Side-chain swaps in a minibinder against a Listeria SMI1/KNR4 family protein

The surface that the binder covered on its target, an SMI1/KNR4 family protein from Listeria, consisted mostly of loops, together with part of a helix and a few strand residues. The binder was a miniprotein of 63 residues. Every structure and binding outcome described here came from computation, and none from experiment.

Target sequence: MSSYIWKQILHEVEKSLDDTQSCINPPASNSQIYLLEQTLNCSLPGTFKEYLLTFNGQRLVNTYPYTPFLGVHYFLSSKDIIEIWTTMNTLFNREEPLEWIEENKIKSVIWSDKWIPFTDFESQQRLILDLNPGKNGISGQIFLYHSGMDYQEIVADSFEEFSLNILKRLQEKDYATTDHIIRFNDDYI

Starting binder sequence: MTKEELVELRKEFFKEFREVFPDATIYDNDVAALRFMQFKKYRKENGISGSSEEIKKFLKKFK

Predicted complex (target, then binder):
Amino acid sequence: MSSYIWKQILHEVEKSLDDTQSCINPPASNSQIYLLEQTLNCSLPGTFKEYLLTFNGQRLVNTYPYTPFLGVHYFLSSKDIIEIWTTMNTLFNREEPLEWIEENKIKSVIWSDKWIPFTDFESQQRLILDLNPGKNGISGQIFLYHSGMDYQEIVADSFEEFSLNILKRLQEKDYATTDHIIRFNDDYI
Amino acid sequence: MTKEELVELRKEFFKEFREVFPDATIYDNDVAALRFMQFKKYRKENGISGSSEEIKKFLKKFK
């Protein structure tokens, strides 16, 4: 259950970092989830909705440095998901083919309005909940989006798998803590 | 183009973006990425190099 997993993730983070509480938004309300689904024009996986109802992302700081808690990515609130998704839809031609990449698990397009960003790193990288996979992909798969690049990288087959992988790494102490950041040794976060 | 060549081209492009638009912040990286995607298409269609000179020339069109 995504809510239980994220409560445990937040508990583990609070054990390793000072002042995590000031960087966390209140849980999303059901009306905020409704607005999100209406804006995105899609039904979100139940596990992802449970996650937002538990952890509605970090407080977005417009001034660098910001205070992430899991790697260099900060987790977006439902409001910030809408904002970044709308920006990407405005800037990029949706479904424009990428000529340099053979389609496999991720569609070979510049952008898709069924790619739901839920993290951000300096507008250069985002973790995506992918609701429009390529022919060999899985709806709900997680990939790392590299802004402006012709390639993207699969991270997990579902949001639940992604979340469980984070929790396992935290529980096994497979990380270092540097400058208020939990750093995994070889991951996309 | 190889992944390595693409990474190096993007690195040089973003460097030139900061020089042409000195007031740009990290929040302008989505725009820089858009310009980079446009440059890759422009370069292919016109048979030009990925040199700093050509990057600067391209970017100045947007000032």
């Amino acid at each position: 259950m995504s809510s239980y997993i994220w409560k445990q993730i937040l508990h583990e983070v609070e054990k390793s970092l000072d002042d995590t509480q000031s960087c966390i938004n209140p849980p999303a309300s059901n009306s905020q989830i409704y607005l999100l689904e209406q804006t995105l024009n899609c039904s979100l996986p139940g596990t992802f909705k449970e996650y937002l109802l538990t952890f509605n992302g970090q407080r977005l700081v417009n001034t660098y440095p910001y205070t992430p808690f899991l790697g260099v990515h900060y987790f977006l609130s439902s409001k910030d998901i809408i904002e970044i998704w709308t920006t990407m839809n405005t800037l990029f031609n949706r479904e424009e083919p990428l000529e340099w990449i053979e389609e496999n698990k991720i569609k070979s397009v510049i952008w898709s309005d069924k790619w739901i960003p839920f993290t951000d790193f300096e507008s250069q990288q985002r973790l995506i909940l992918d609701l429009n996979p390529g022919k060999n992909g899985i709806s709900g798969q997680i990939f790392l989006y590299h802004s402006g690049m012709d390639y993207q990288e699969i991270v997990a087959d579902s949001f639940e798998e992604f979340s469980l992988n984070i929790l396992k790494r935290l529980q096994e102490k497979d990380y270092a803590t540097t400058d208020h950041i939990i750093r995994f040794n070889d991951d996309y976060i | 183009m190889t992944k390595e060549e693409l990474v190096e081209l993007r690195k040089e492009f973003f460097k030139e973006f900061r020089e042409v638009f000195p007031d740009a912040t990290i929040y302008d990286n989505d725009v820089a990425a858009l310009r980079f995607m446009q440059f890759k298409k422009y370069r292919k269609e016109n048979g030009i190099s990925g040199s700093s000179e050509e990057i600067k020339k391209f970017l100045k069109k947007f000032k």

In the starting model, the binder's first helix lay against the target stretch from Ser147 to Glu153. Its second helix reached from the target's Glu122, Ser123, Gln124 and Arg126 across the hydrophobic Leu91, Phe92 and Ile110 to Gly148 and Asp150. Each variant carried one swap in the binder and was compared with the parent sequence, meaning the best design up to that point.

Variant 1. Judged against the parent sequence, the Ala33→Asp variant's predicted hold on the target was looser. Ala33, in the binder's second helix, had packed against the target's Ser147. Aspartate kept that contact and added a hydrogen bond to the serine. A carboxylate is costly to strip of water, and with no salt bridge to compensate, the new bond may not have repaid that cost. Alanine was retained.

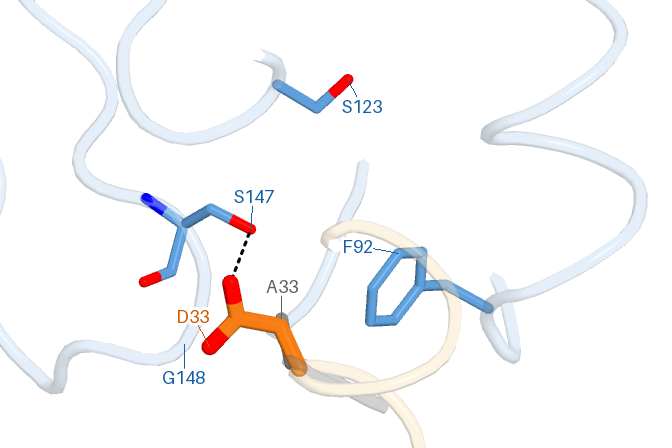
Ala33→Asp beside the target's Phe92, Ser123, Ser147 and Gly148, with the old side chain in gray, the new one in orange and target residues in blue. Only one of the repeated predictions is pictured each time, with dashes for its possible hydrogen bonds; the text follows the consensus of the predictions, so the two can differ.

Variant 2. The predicted effect of Phe36→Leu on binding was negligible. Phenylalanine at this second-helix position rested on the target's Gly148, and leucine did the same, although the binder's Leu6 lost its contact with the target's Met149. Glycine exposes a flat patch of backbone, which either hydrophobic side chain could apparently cover. The swap was not adopted.

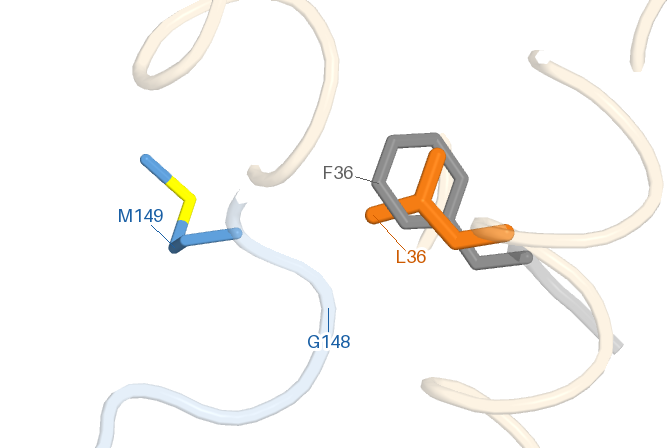
Phe36→Leu near the target's Gly148 and Met149.

Variant 3. With Val7→Ile, the binder was expected to bind about as strongly as before. Val7, in the first helix, only grazed the target's Met149 and Tyr151, and isoleucine brushed Met149 alone. The position seemed too peripheral for an extra methyl group to matter, and the parent sequence stood.

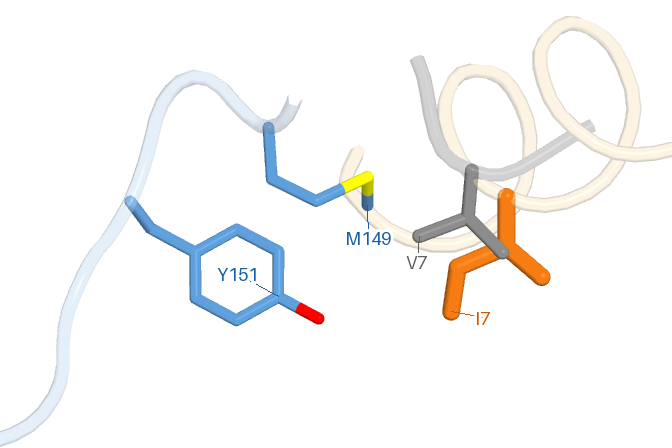
Val7→Ile with the target's Met149 and Tyr151.

Variant 4. Relative to the parent sequence, Leu6→Gln made the modelled interaction stronger. Leucine in the first helix had packed against the target's Met149, Asp150 and Tyr151. Glutamine gave up the tyrosine contact but stayed on Met149 and hydrogen-bonded to the backbone and side chain of Asp150. Elsewhere, the binder's Met37 came into contact with the target's Phe92. An amide probably suited this loop because it could satisfy polar groups that leucine merely covered. This variant became the parent sequence.

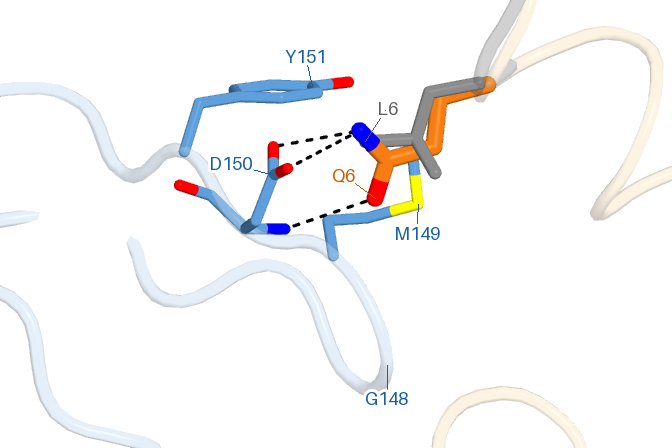
Leu6→Gln beside the target loop from Gly148 to Tyr151.

Variant 5. The Ala33→Arg variant had a far looser computed hold on the target than its parent. Where alanine had touched only the target's Ser147, arginine also pressed against Gln124, but it formed no hydrogen bond or salt bridge. The binder's Asn29 lost its contact with Gln124, and Met37 lost its contact with the target's Phe92. A long, charged side chain probably crowded the site and disturbed the seating of the second helix. The swap was discarded.

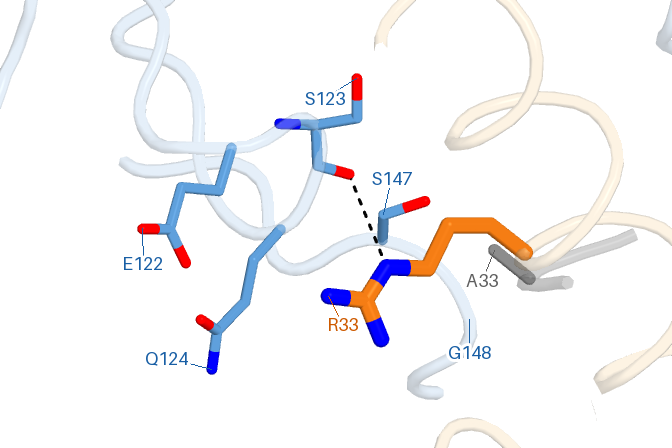
Ala33→Arg among the target's Glu122, Ser123, Gln124, Ser147 and Gly148.

Variant 6. Asp30→Ile was predicted to reduce binding. Asp30, in the second helix, had formed a salt bridge with the target's Arg126. Isoleucine replaced this with packing against Met88, Leu91 and Phe92. Other contacts appeared as well: a backbone hydrogen bond from the binder's Met1 to the target's Tyr151, packing of Gln6 on the target's Asp150, and a salt bridge from Lys40 to that same aspartate. These gains apparently did not make up for depriving Arg126 of its charged partner, and Asp30 was kept.

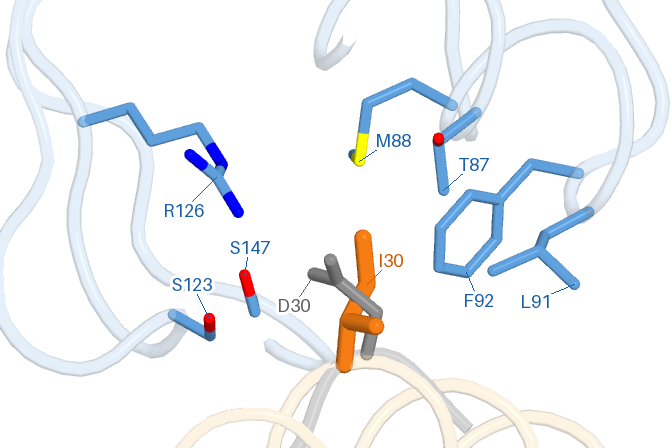
Asp30→Ile with the target's Met88, Leu91, Phe92 and Arg126.

Variant 7. Once edited by Ala33→Asn, the binder was expected to bind the target more strongly. Asparagine preserved alanine's packing on the target's Ser147, extended it to Gly148 and hydrogen-bonded to Gln124. The binder's Phe14 also settled against Gln124. Asparagine is close to aspartate in size but uncharged, and much shorter than arginine, so the results at this position suggested a small polar site that accepted hydrogen bonding but tolerated charge poorly. The swap joined Gln6 in the parent sequence.

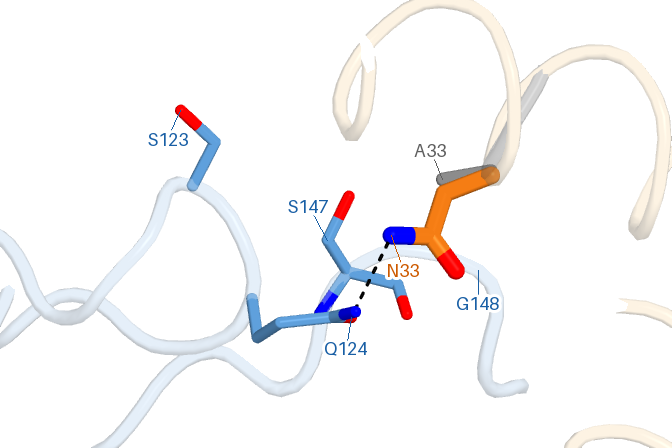
Ala33→Asn among the target's Ser123, Gln124, Ser147 and Gly148.

Variant 8. Met37→Leu left the modelled interaction neither clearly stronger nor weaker. Methionine in the second helix had packed on the target's Ile110 and Gly148, whereas leucine packed on Phe92 and Gly148. Trading one hydrophobic neighbor for another appeared to be an even exchange, and Met37 remained.

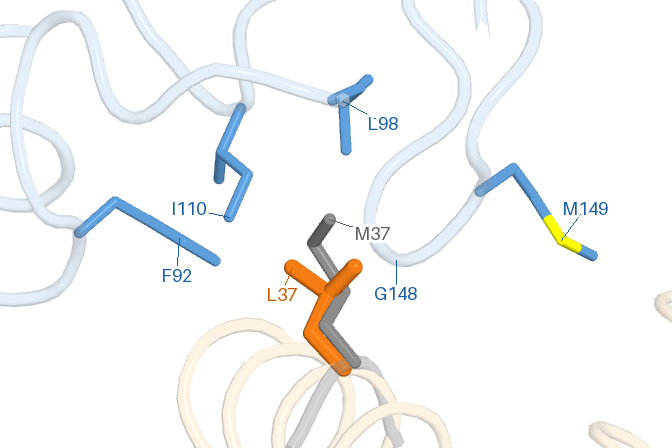
Met37→Leu near the target's Phe92, Leu98, Ile110, Gly148 and Met149.

Variant 9. Val7→Ile, tried again on the parent sequence that now carried Gln6 and Asn33, gave a predicted hold that was neither firmer nor looser. This time valine and isoleucine alike skimmed the target's Met149 and Tyr151. The repeat supported the view that this first-helix position contributed little to the interface, and valine stayed.

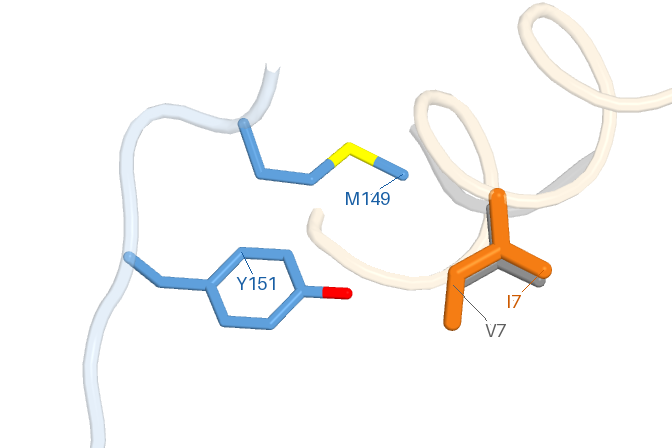
Val7→Ile alongside the target's Met149 and Tyr151.

Variant 10. Lys3→Arg was predicted to do little to binding. Near the start of the first helix, either residue lay against the target's Tyr151 and formed a salt bridge with Glu153. The binder's Ile26 lost a contact with the target's Glu122, without evident consequence. Both side chains offer a long aliphatic stem and a positive tip, which probably made them interchangeable here. Lysine was retained.

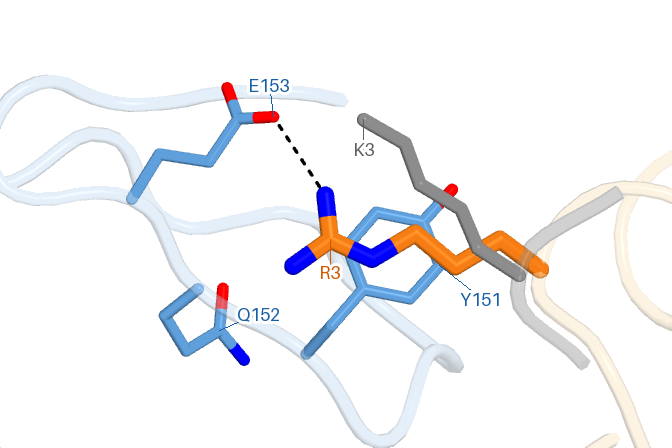
Lys3→Arg with the target's Tyr151, Gln152 and Glu153.

Variant 11. Carrying Gln6→Glu, the binder was expected to bind roughly as strongly as its parent. Glutamate kept the hydrogen bond to the backbone of the target's Asp150 and packed on Met149 and Asp150, but it lost the bond to the aspartate side chain and placed a like charge next to it. Elsewhere, the binder's Lys40 formed a salt bridge with Asp150, the Met1 backbone bonded to Tyr151 and Phe36 touched Met149, while Asn33 lost contact with the target's Gly148. The gains may have offset the repulsion. Gln6 stayed in place.

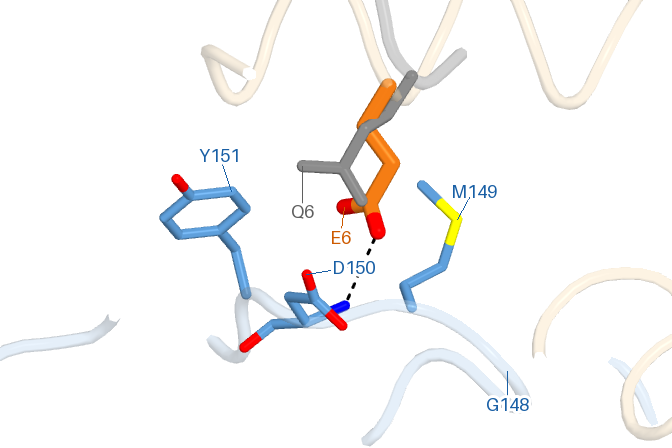
Gln6→Glu beside the target's Gly148, Met149, Asp150 and Tyr151.

Variant 12. Relative to the parent sequence, Arg10→Trp left the computed strength of the interaction about the same. Arg10, in the first helix, had hydrogen-bonded to the target's Gln124 and the backbone of Ser147 while packing on Met149. Tryptophan lost these bonds and packed against Gln124 and Met149. Its broad ring may have recovered through surface contact what it gave up in polar bonding. The swap was not carried forward.

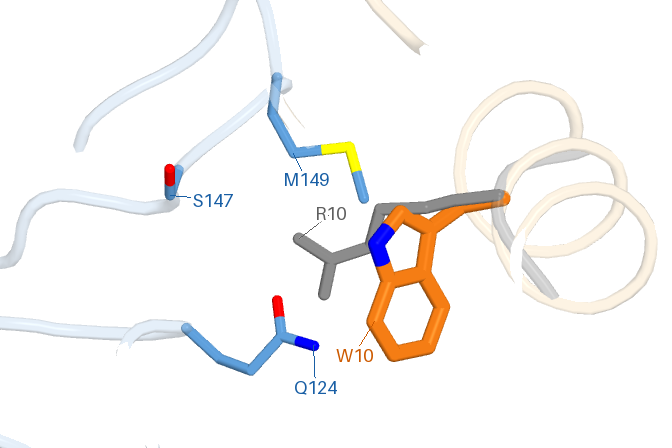
Arg10→Trp with the target's Gln124, Ser147 and Met149.

Variant 13. Judged against the parent sequence, the Asp30→Tyr variant's predicted grip was far looser. Tyrosine spread over the target's Thr87, Met88, Leu91, Ser123 and Arg126, and it hydrogen-bonded to the arginine, but the salt bridge was gone. A neutral hydrogen bond seemed a poor substitute for the charge pair, and the bulky ring may also have fitted badly. Aspartate was kept.

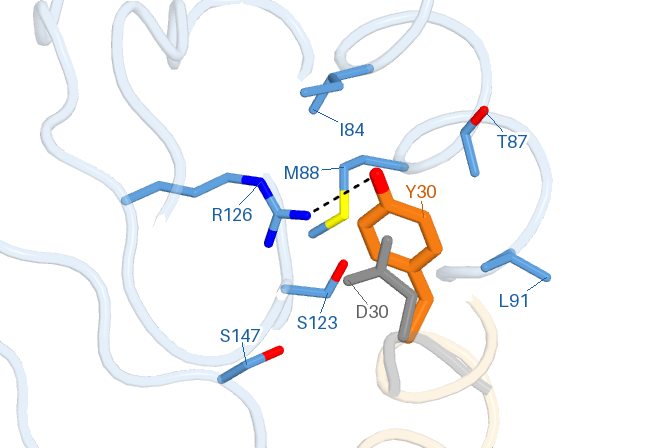
Asp30→Tyr among the target's Thr87, Met88, Leu91, Ser123 and Arg126.

Variant 14. Asp30→Leu was predicted to reduce binding sharply. Leucine packed on the target's Met88, Leu91 and Ser123 in place of the salt bridge to Arg126, and the binder's Ile26 lost contact with the target's Glu122. Isoleucine, tyrosine and leucine had all added packing and removed the negative charge, which pointed to the missing salt bridge as the shared cause. The contacts did not clearly explain why isoleucine had cost less. The parent sequence was unchanged.

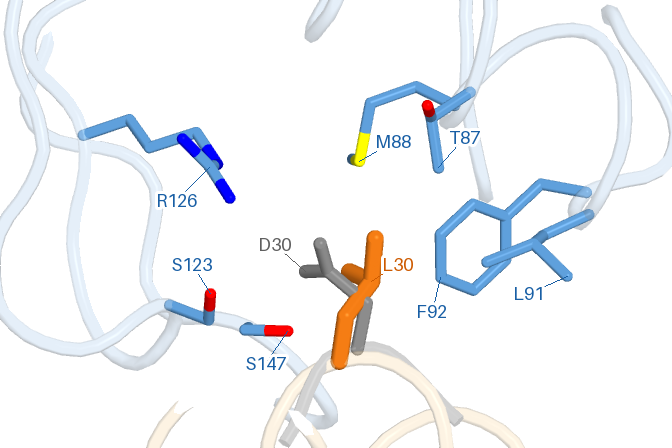
Asp30→Leu among the target's Met88, Leu91, Ser123 and Arg126.

Variant 15. With Arg10→Lys, the binder was expected to bind more strongly. Lysine reproduced arginine's contacts, hydrogen-bonding to the target's Gln124 and the Ser147 backbone and packing on Met149, so these alone did not explain the gain. In the second helix, the binder's Asn33 acquired a hydrogen bond to Ser147 and Asp30 touched the target's Thr87, while Asn29 lost contact with Gln124. The smaller charged tip may have let neighboring residues settle more favorably. This variant became the parent sequence.

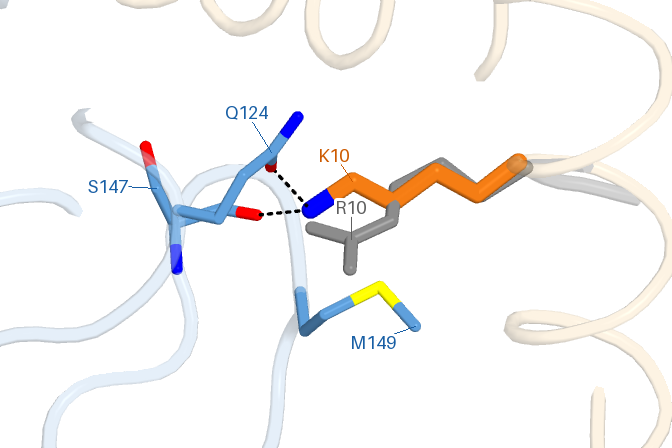
Arg10→Lys with the target's Gln124, Ser147 and Met149.

Variant 16. Gln6→Tyr made the modelled interaction weaker than that of the parent sequence. Tyrosine packed on the target's Met149 and Asp150 and hydrogen-bonded to the aspartate side chain, but it lost the bond to the backbone. New salt bridges from the binder's Lys40 and Lys41 to the target's Asp150 and Glu96, respectively, did not make up the difference. Glutamine and glutamate had both made the backbone bond, whereas leucine and tyrosine had not, suggesting that it was the key contact at this position. Gln6 was retained.

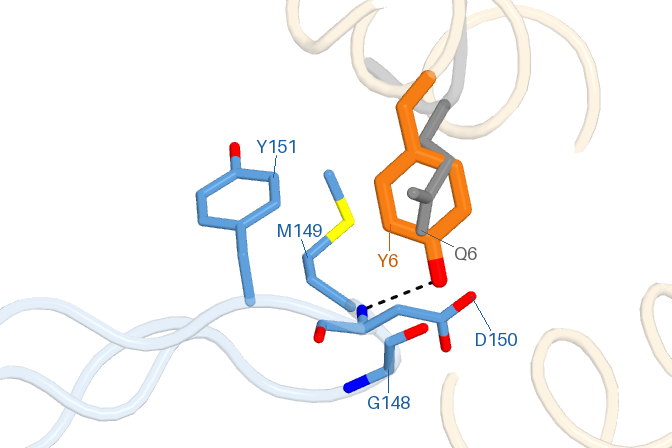
Gln6→Tyr beside the target loop from Gly148 to Tyr151.

The best design overall was variant 15, which carried Leu6→Gln + Arg10→Lys + Ala33→Asn. It was predicted to bind far more strongly than the starting design, and its interface was modelled with confidence.

Final binder sequence: MTKEEQVELKKEFFKEFREVFPDATIYDNDVANLRFMQFKKYRKENGISGSSEEIKKFLKKFK

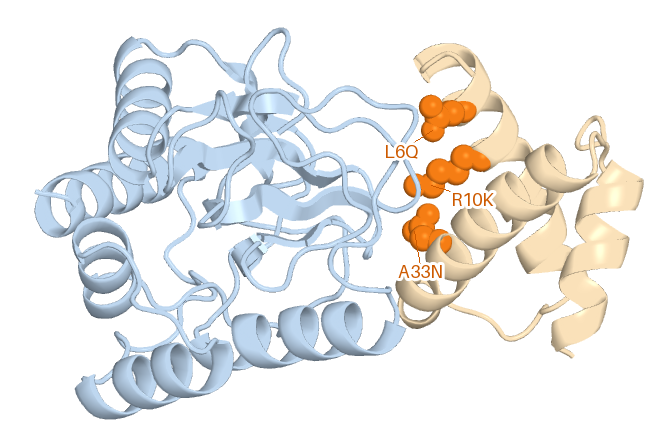
The whole final complex, with the target in pale blue, the binder in pale orange and the side chains that differ from the start as orange spheres.

Taken together, the predictions favored compact polar side chains matched to particular groups on the target. At binder position 30, they favored aspartate paired with the target's Arg126. At position 33, they favored a small neutral amide that could hydrogen-bond to Gln124 and Ser147, and at position 10 a lysine serving the same target residues, although tryptophan there had matched arginine. Position 6 did best with glutamine or glutamate, each of which reached the backbone of the target's Asp150.

Around these positions, the binder's Val31, Leu34, Phe36 and Met37 covered the target's Leu91, Phe92, Ile110 and Gly148, and Lys3 paired with Glu153. Val31 and Leu34 were never varied, and conservative swaps at positions 3, 7, 36 and 37 made little predicted difference. The predictions argued against aspartate or arginine at position 33, against leucine or tyrosine at position 6, and most consistently against trading the salt bridge at position 30 for hydrophobic or aromatic packing.